The target is a bacterial protein containing a phosphotyrosine protein phosphatase I domain: MKRKFLFVCSQNKWRSPTAEQIFSERTDIDVSSAGTNNDAENPLDTEQVEWADVIVAMERQHRTKIQQRFKTAINGKKIVVLGIPDNYRFMDSDLIRLLKEKMRRHFPN

The starting design is a 65-residue minibinder: QNQYSMSERMLERQLKYYKKSEKELKEEIADPSVSPSMRQQLKLRLKYLQQRIRKTEAKLEAYKQ

The predicted pose of the binder on its target:
């Protein structure tokens, strides 16, 4: 079974869709992305949290919101915080480099 | 192995949000007040969003078989 990665930021417009796009090229994982805000492009919900094996938050605030809103669903799930600030547009080359660098140790290889 | 690991319900919800975002992106791209640089960014997002819509539709069609 492929490990399931869910990338999360606030609006699901810039950072998490970039992560979803670039890592969707991998054949050893399943990827998706969502946002913690109610007005996000793809708002995070319980089913997405339950689907994920690994939740990848761009910032600590996203992890905090996920833990507060989905306490039961996140039981036992791995949550990674990358520490990537809201400074990047979609597919920005610096963002891509940071995502690849910070995610390297979290993929099954 | 099963490439449709997401539930059909989750895929239907995801498709709904992607189509809403597609409509909003098209409207934003058409807005004359948007800078050329931002318009280029929005067009790039739209291209990849439409690719995700097609992939999601294909997964849902497989559930109906």
């Amino acid at each position: 079974m492929k490990r399931k990665f869910l990338f999360v930021c606030s609006q699901n417009k810039w950072r998490s869709p970039t992560a979803e796009q670039i890592f969707s090229e991998r054949t050893d994982i399943d990827v998706s992305s969502a946002g913690t805000n109610n007005d996000a492009e793809n708002p995070l919900d319980t089913e997405q949290v339950e689907w994920a094996d690994v939740i990848v938050a761009m910032e600590r605030q996203h992890r905090t919101k996920i833990q507060q809103r989905f306490k039961t669903a996140i039981n036992g799930k791995k949550i990674v915080v990358l520490g990537i600030p809201d400074n990047y547009r979609f597919m920005d080359s610096d963002l891509i480099r940071l995502l690849k660098e910070k995610m390297r140790r979290h993929f099954p290889n | 192995q099963n490439q449709y690991s997401m539930s059909e319900r989750m895929l239907e919800r995801q498709l709904k949000y992607y189509k809403k975002s597609e409509k909003e992106l098209k409207e934003e791209i058409a807005d004359p007040s948007v800078s050329p640089s931002m318009r280029q960014q929005l067009k790039l997002r739209l291209k990849y969003l439409q690719q995700r819509i097609r992939k999601t539709e294909a997964k849902l069609e497989a559930y109906k078989q």

The site mixes charged patches with exposed hydrophobic side chains, and the binder meets it with two helices. The first runs past the target's W51, its acidic D45 and E47, and a loop carrying E41, N42 and P43. The second lies against the target's K13, W14, R89, F90 and M91 and reaches toward E20 and Q21. All structures and binding effects here are computed estimates, which only experiments could confirm.

The first round tries S37A, and the predicted binding is essentially unchanged. Neither serine nor alanine makes a steady target contact from this spot on the second helix, so removing the hydroxyl appears to cost little. The starting design remains the current lead.

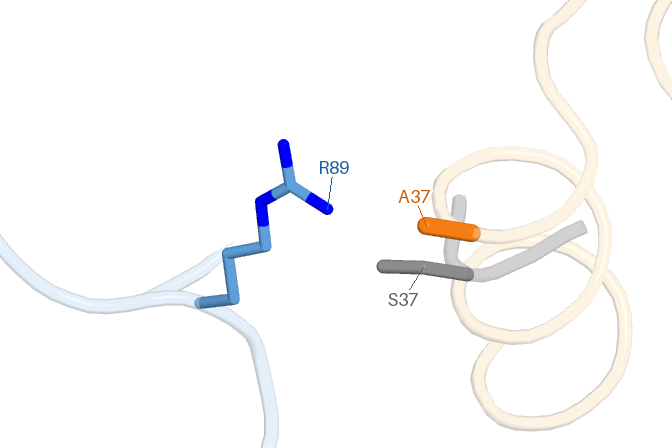
S37A near the target's R89, with the old side chain in gray, the new one in orange and target residues in blue. These views use one predicted model apiece and draw its polar contacts as dashes; only those that persist from model to model count as bonds in the text.

M10K/Q41K makes a poorer predicted binder and is dropped. On the first helix, M10 packs against the target's Q48 and W51, while lysine forms salt bridges with D45 and E47 instead. On the second, Q41 rests on the target's R89 and hydrogen bonds to the F90 backbone, which lysine hardly reaches. The pose shifts, and the binder's M6 loses W51 as well. The new charge pairs seem a poor trade for that packing and hydrogen bond, though either swap could be responsible.

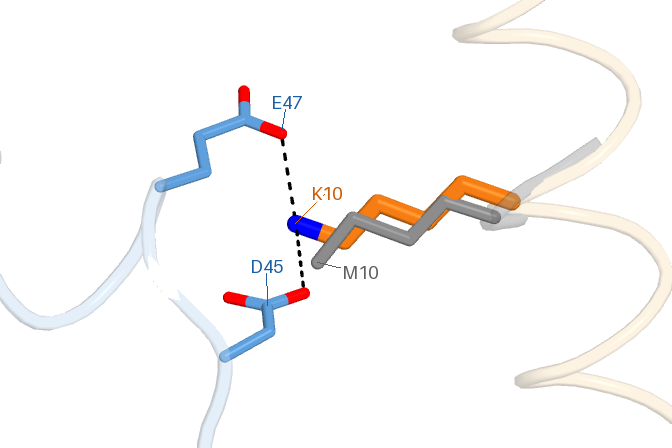
M10K beside the target's D45 and E47, with the old binder overlaid on the new pose.

With Y17N, the modelled interface improves. The tyrosine on the first helix lies against the target's N42 and P43. Asparagine keeps the proline contact and adds a hydrogen bond to N42, suggesting that a compact polar group suits this loop better than a large phenol ring. This design becomes the current lead.

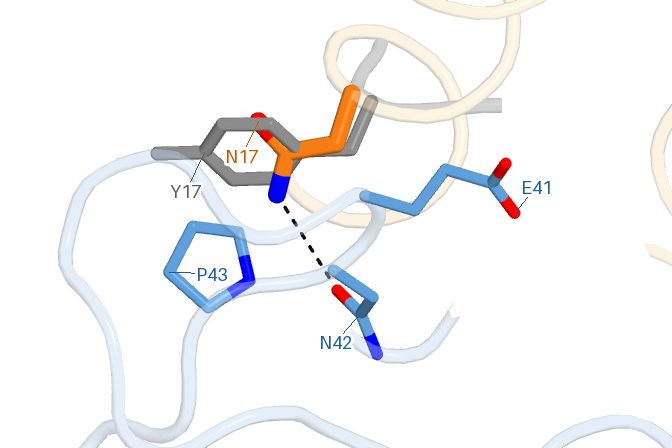
Y17N with the target's E41, N42 and P43.

Q51R scores level with the current lead and is not kept. Glutamine only grazes the target's Q21 from the second helix, and arginine does the same, its charge finding no steady partner.

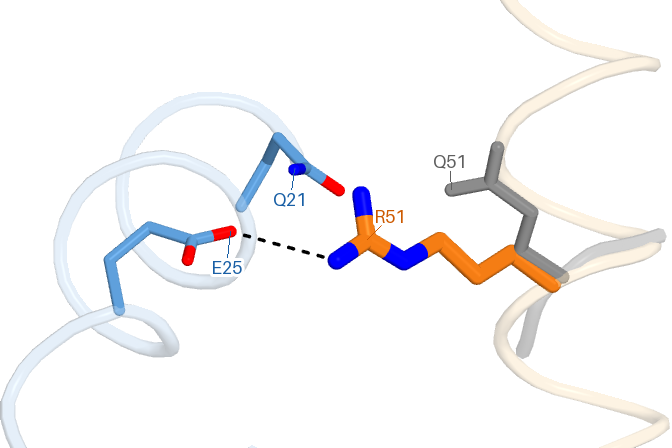
Q51R with the target's Q21 and E25.

A turn farther along, K55G also leaves the prediction about where it was. The lysine's faint contact with the target's S24 disappears. Elsewhere, the binder's M10 gains packing on the target's E47, and its Q14 loses a hydrogen bond to S32. The lysine appears to contribute little, but it stays.

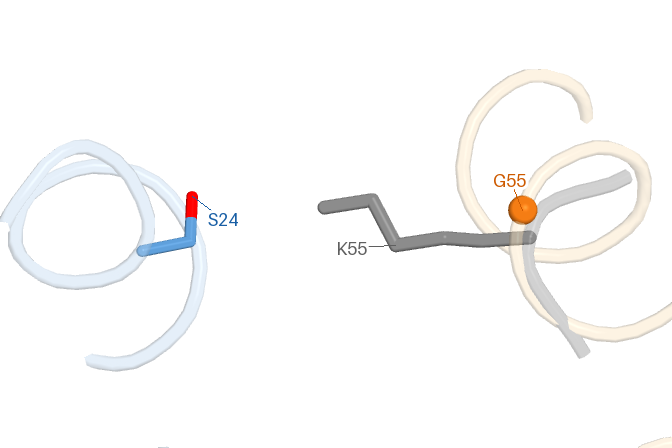
K55G near the target's S24.

N2S/S21A is a better predicted binder and takes over as the current lead. Position 2, in the binder's opening loop, has no steady target contact in either form. Position 21, on the first helix, packs against the target's E41 before and after. Alanine favors helices more than serine does, which may help, but the swaps are not tested separately. The binder's M10 gains E47 and its Q14 loses S32, just as with K55G, so those changes do not readily explain the gain.

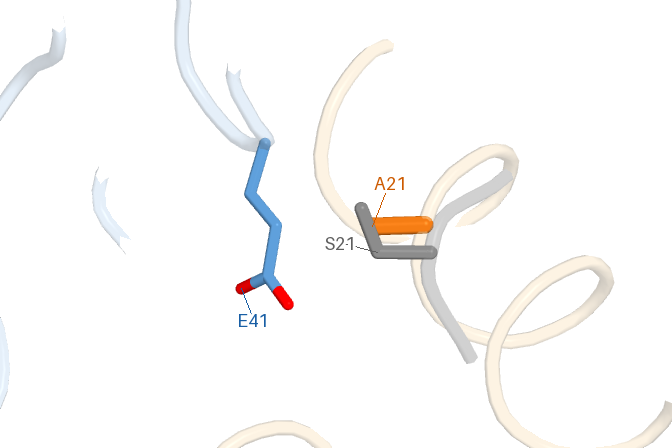
S21A beside the target's E41.

A21E/R52K scores far below the current lead and is discarded. The glutamate still packs against the target's E41, but now brings two negative charges close together. On the second helix, lysine preserves the salt bridge that R52 makes with the target's E20. Repulsion at position 21 is the likelier explanation, although the lysine may share the blame.

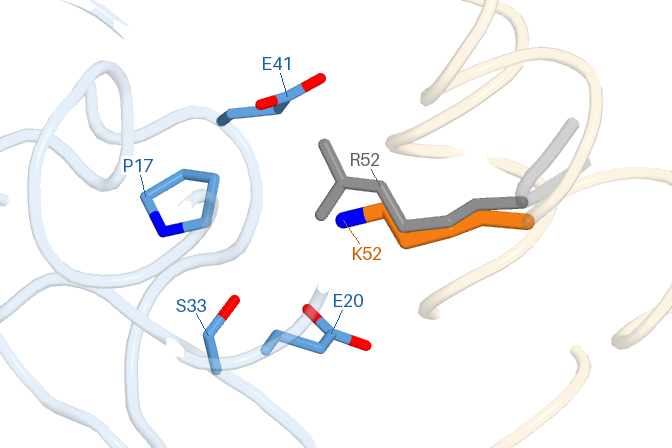
R52K with the target's P17, E20, S33 and E41.

L25I makes no real difference to the modelled interface. Leucine has no steady target contact from this part of the first helix, and isoleucine merely brushes the target's E41. The current lead keeps its leucine.

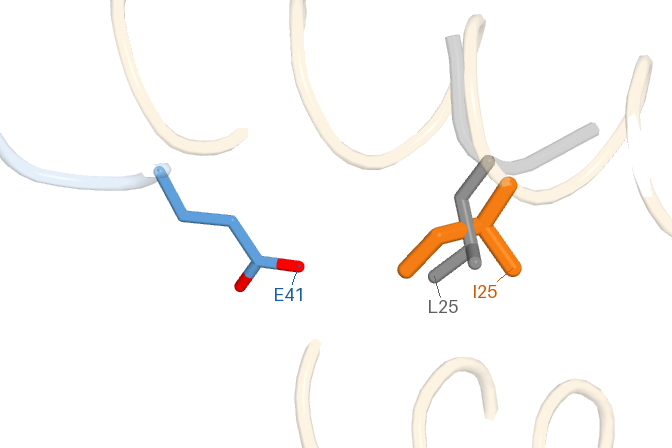
L25I near the target's E41.

The next round, R13K, also ties with the current lead. From the first helix, both side chains form salt bridges with the target's D45 and E47, so either positive group seems to fit this acidic patch. Arginine is retained.

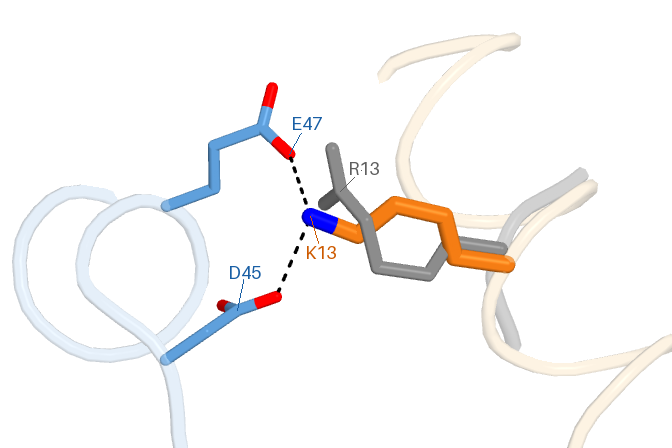
R13K facing the target's D45 and E47.

With M38I/Y48T, the modelled interface deteriorates, and neither swap is kept. Both sit on the second helix. M38 packs on the target's W14, a contact that isoleucine loses. Y48 lies against the target's Q21 and F90 and hydrogen bonds to the Q21 backbone, while threonine retains only F90.

The pose shifts, bringing new contacts near the binder's N-terminus but pulling its Q41 off the target's R89 and F90. Both replacements have less reach and branch close to the backbone, which plausibly weakens this helix's fit.

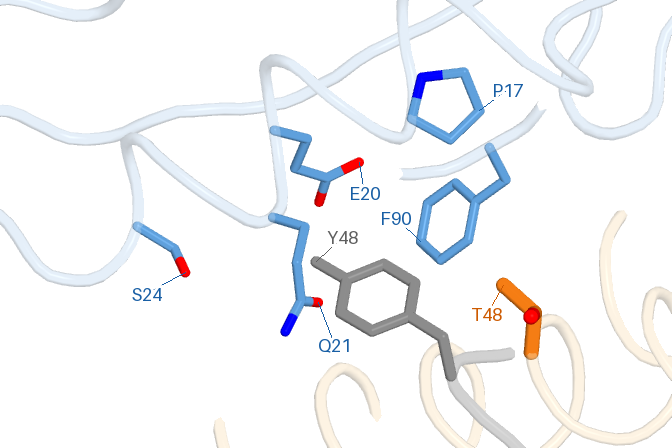
Y48T with the target's P17, E20, Q21, S24 and F90.

R13H/M38W scores about the same as the current lead and is set aside. Histidine gives up the salt bridges to the target's D45 and E47, keeping only a light touch on D45. Tryptophan holds on to the target's W14 and extends to R89, while the binder's N17 loses P43. Extra packing may offset the lost charge pairs, or those pairs may matter less than they appear to. This round cannot tell which.

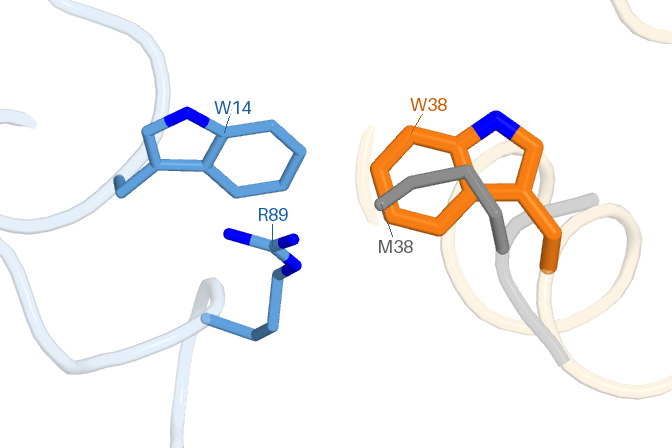
M38W with the target's W14 and R89.

N17Q/R45I is a far poorer predicted binder and is rejected. It yields no reliable pose, so only the old contacts offer clues. N17 hydrogen bonds to the target's N42 and packs on P43, and the longer glutamine might fit differently. R45, on the second helix, packs against the target's K13, W14 and F90, hydrogen bonds to the K13 backbone and forms a salt bridge with E41. Isoleucine can supply neither polar interaction, making it the stronger suspect, though its effect is not isolated.

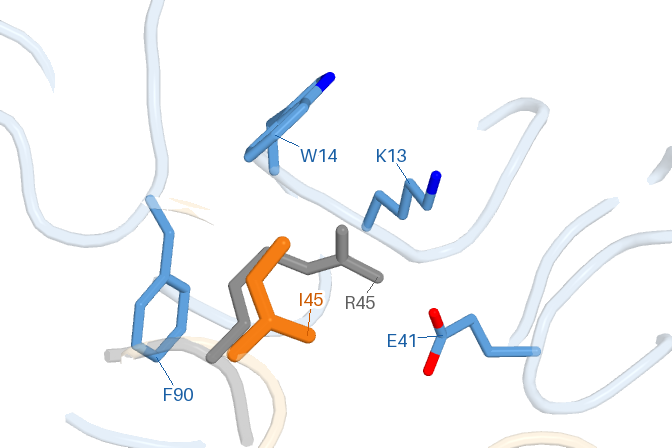
R45I with the target's K13, W14, E41 and F90.

The modelled interface deteriorates sharply with L42F/Y48Q, another pair on the second helix. At position 42, leucine and phenylalanine both only skim the target's W14. At 48, glutamine still packs on the target's Q21 and F90, adds P17, and moves the backbone hydrogen bond from Q21 to P17. These contacts do not explain so large a drop. Losing the broad aromatic surface could matter, as could accommodating the bulkier F42. The current lead stands.

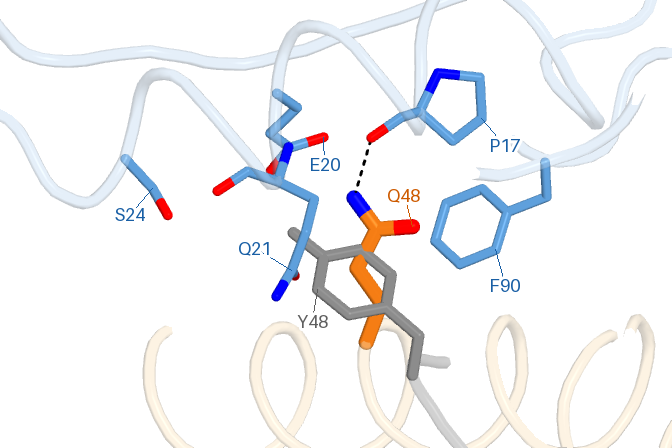
Y48Q with the target's P17, E20, Q21, S24 and F90.

Q14I/Q41N scores above the current lead and replaces it. On the first helix, Q14 by now only brushes the target's S32 and N42, and isoleucine just grazes N42. At 41, asparagine keeps the packing on the target's R89 and the hydrogen bond to the F90 backbone. The binder's S37 gains a backbone hydrogen bond to R89, and its N17 gains packing on N42. A shorter amide may let the second helix settle more snugly, but the credit belongs to the pair.

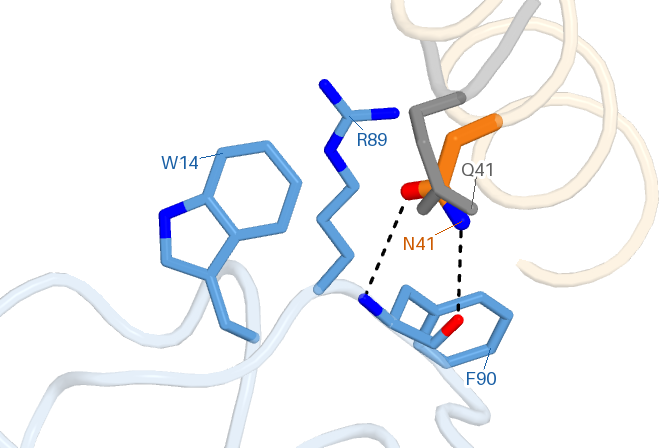
Q41N with the target's W14, R89 and F90.

K16P/R52W gives a poorer predicted binder and is not carried forward. Position 16 has no steady target contact either way, but proline tends to distort a helix. R52 now sits only loosely by the target's P17 and E20, and tryptophan makes a hydrogen bond to E20. The pose shifts, giving the binder's I14 and Y18 new contacts while its S37 loses its hydrogen bonds to the target's R89. Strain in the first helix is a plausible cause, though the bulky tryptophan could also contribute.

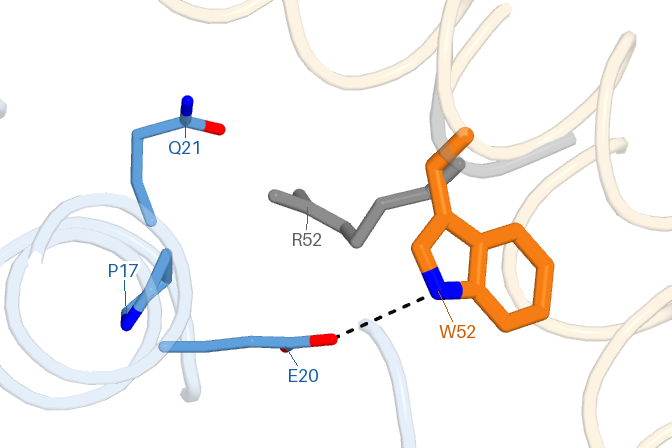
R52W with the target's P17, E20 and Q21.

For E24D, the prediction holds steady. The swap shortens an acidic side chain on the first helix, and neither version has a lasting contact with the target. Glutamate stays.

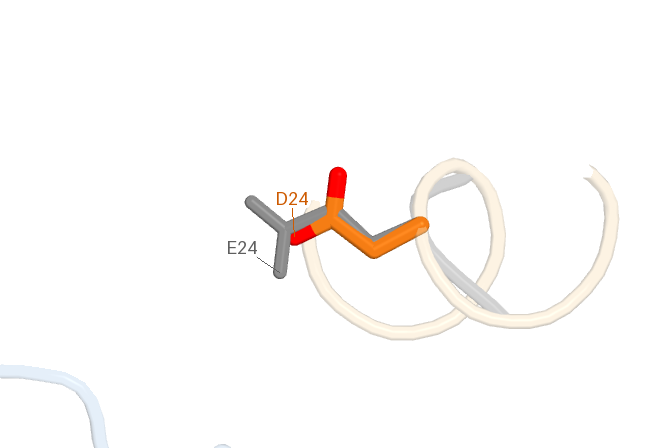
E24D, with no target residue close enough to be drawn.

L49V scores below the current lead and is dropped. Neither residue steadily touches the target, so the effect is probably indirect. On the second helix, neighboring Y48 and R52 gain contacts around the target's E20, while on the first, N17 loses the target's P43 and Y18 loses N42. Valine is smaller and less favorable in a helix, and may alter how the two helices sit together.

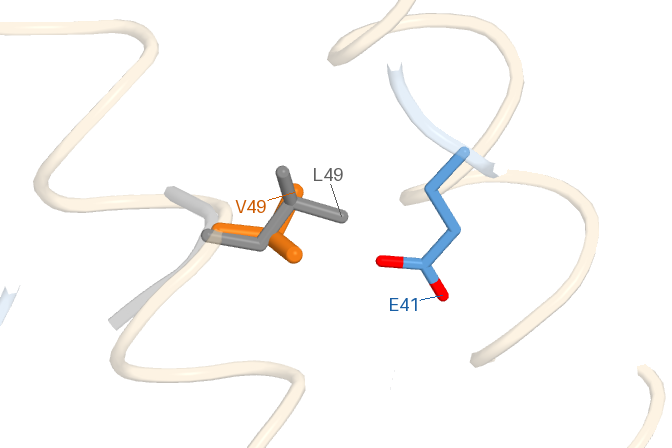
L49V near the target's E41.

Q3L/N17H comes out even with the current lead and is not adopted. In the opening loop, leucine loses glutamine's slight contacts with the target's M1 and K4. Histidine keeps the packing on the target's P43 but loses both the packing and the hydrogen bond at N42, while the binder's R52 gains a salt bridge to E41. The N42 hydrogen bond therefore looks dispensable, at least in this combination.

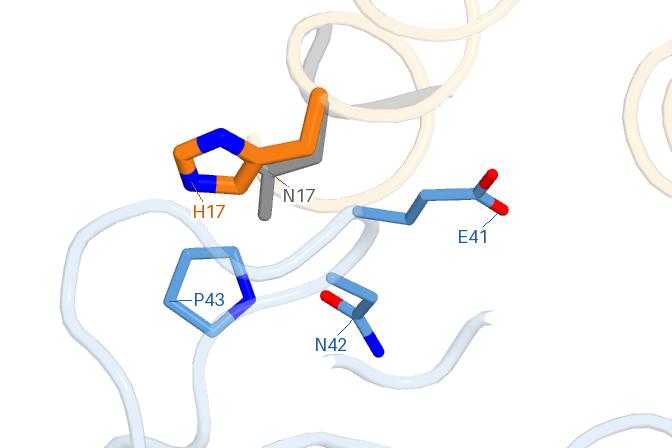
N17H with the target's E41, N42 and P43.

The best design overall carries N2S, Q14I, Y17N, S21A and Q41N. It is a far better predicted binder than the start, and its interface is modelled with confidence: QSQYSMSERMLERILKNYKKAEKELKEEIADPSVSPSMRQNLKLRLKYLQQRIRKTEAKLEAYKQ

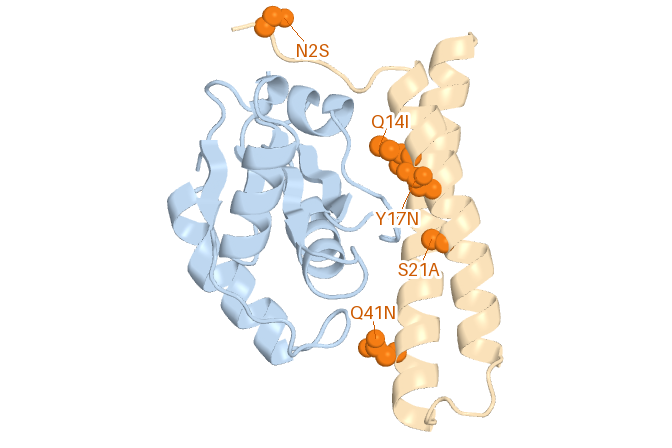
The final complex, with the target in pale blue, the binder in pale orange and side chains that differ from the start as orange spheres.

The predictions favor a second helix that covers the target's W14, R89, F90 and M91 while meeting nearby backbone groups. That means a long or aromatic hydrophobic side chain at binder position 38, an amide at 41 (asparagine in the best design), leucine at 44, arginine at 45 and tyrosine at 48, with S37 hydrogen bonding to the target's R89. Much of this evidence comes from paired swaps, and L44 is never varied.

On the first helix and the loop before it, the favored design places methionines at 6 and 10 against the target's W51, and positive side chains at 9 and 13 toward E47 and D45, although histidine at 13 is tolerated alongside W38. The target's E41 to P43 loop appears to prefer a polar residue smaller than tyrosine at 17 and a small, uncharged one at 21.

The predictions argue against an acid facing the target's E41, lysines at 10 and 41 together, proline within the first helix, and stripping away R45 or Y48. They also favor leucine over valine at 49, even though that position makes no steady contact with the target.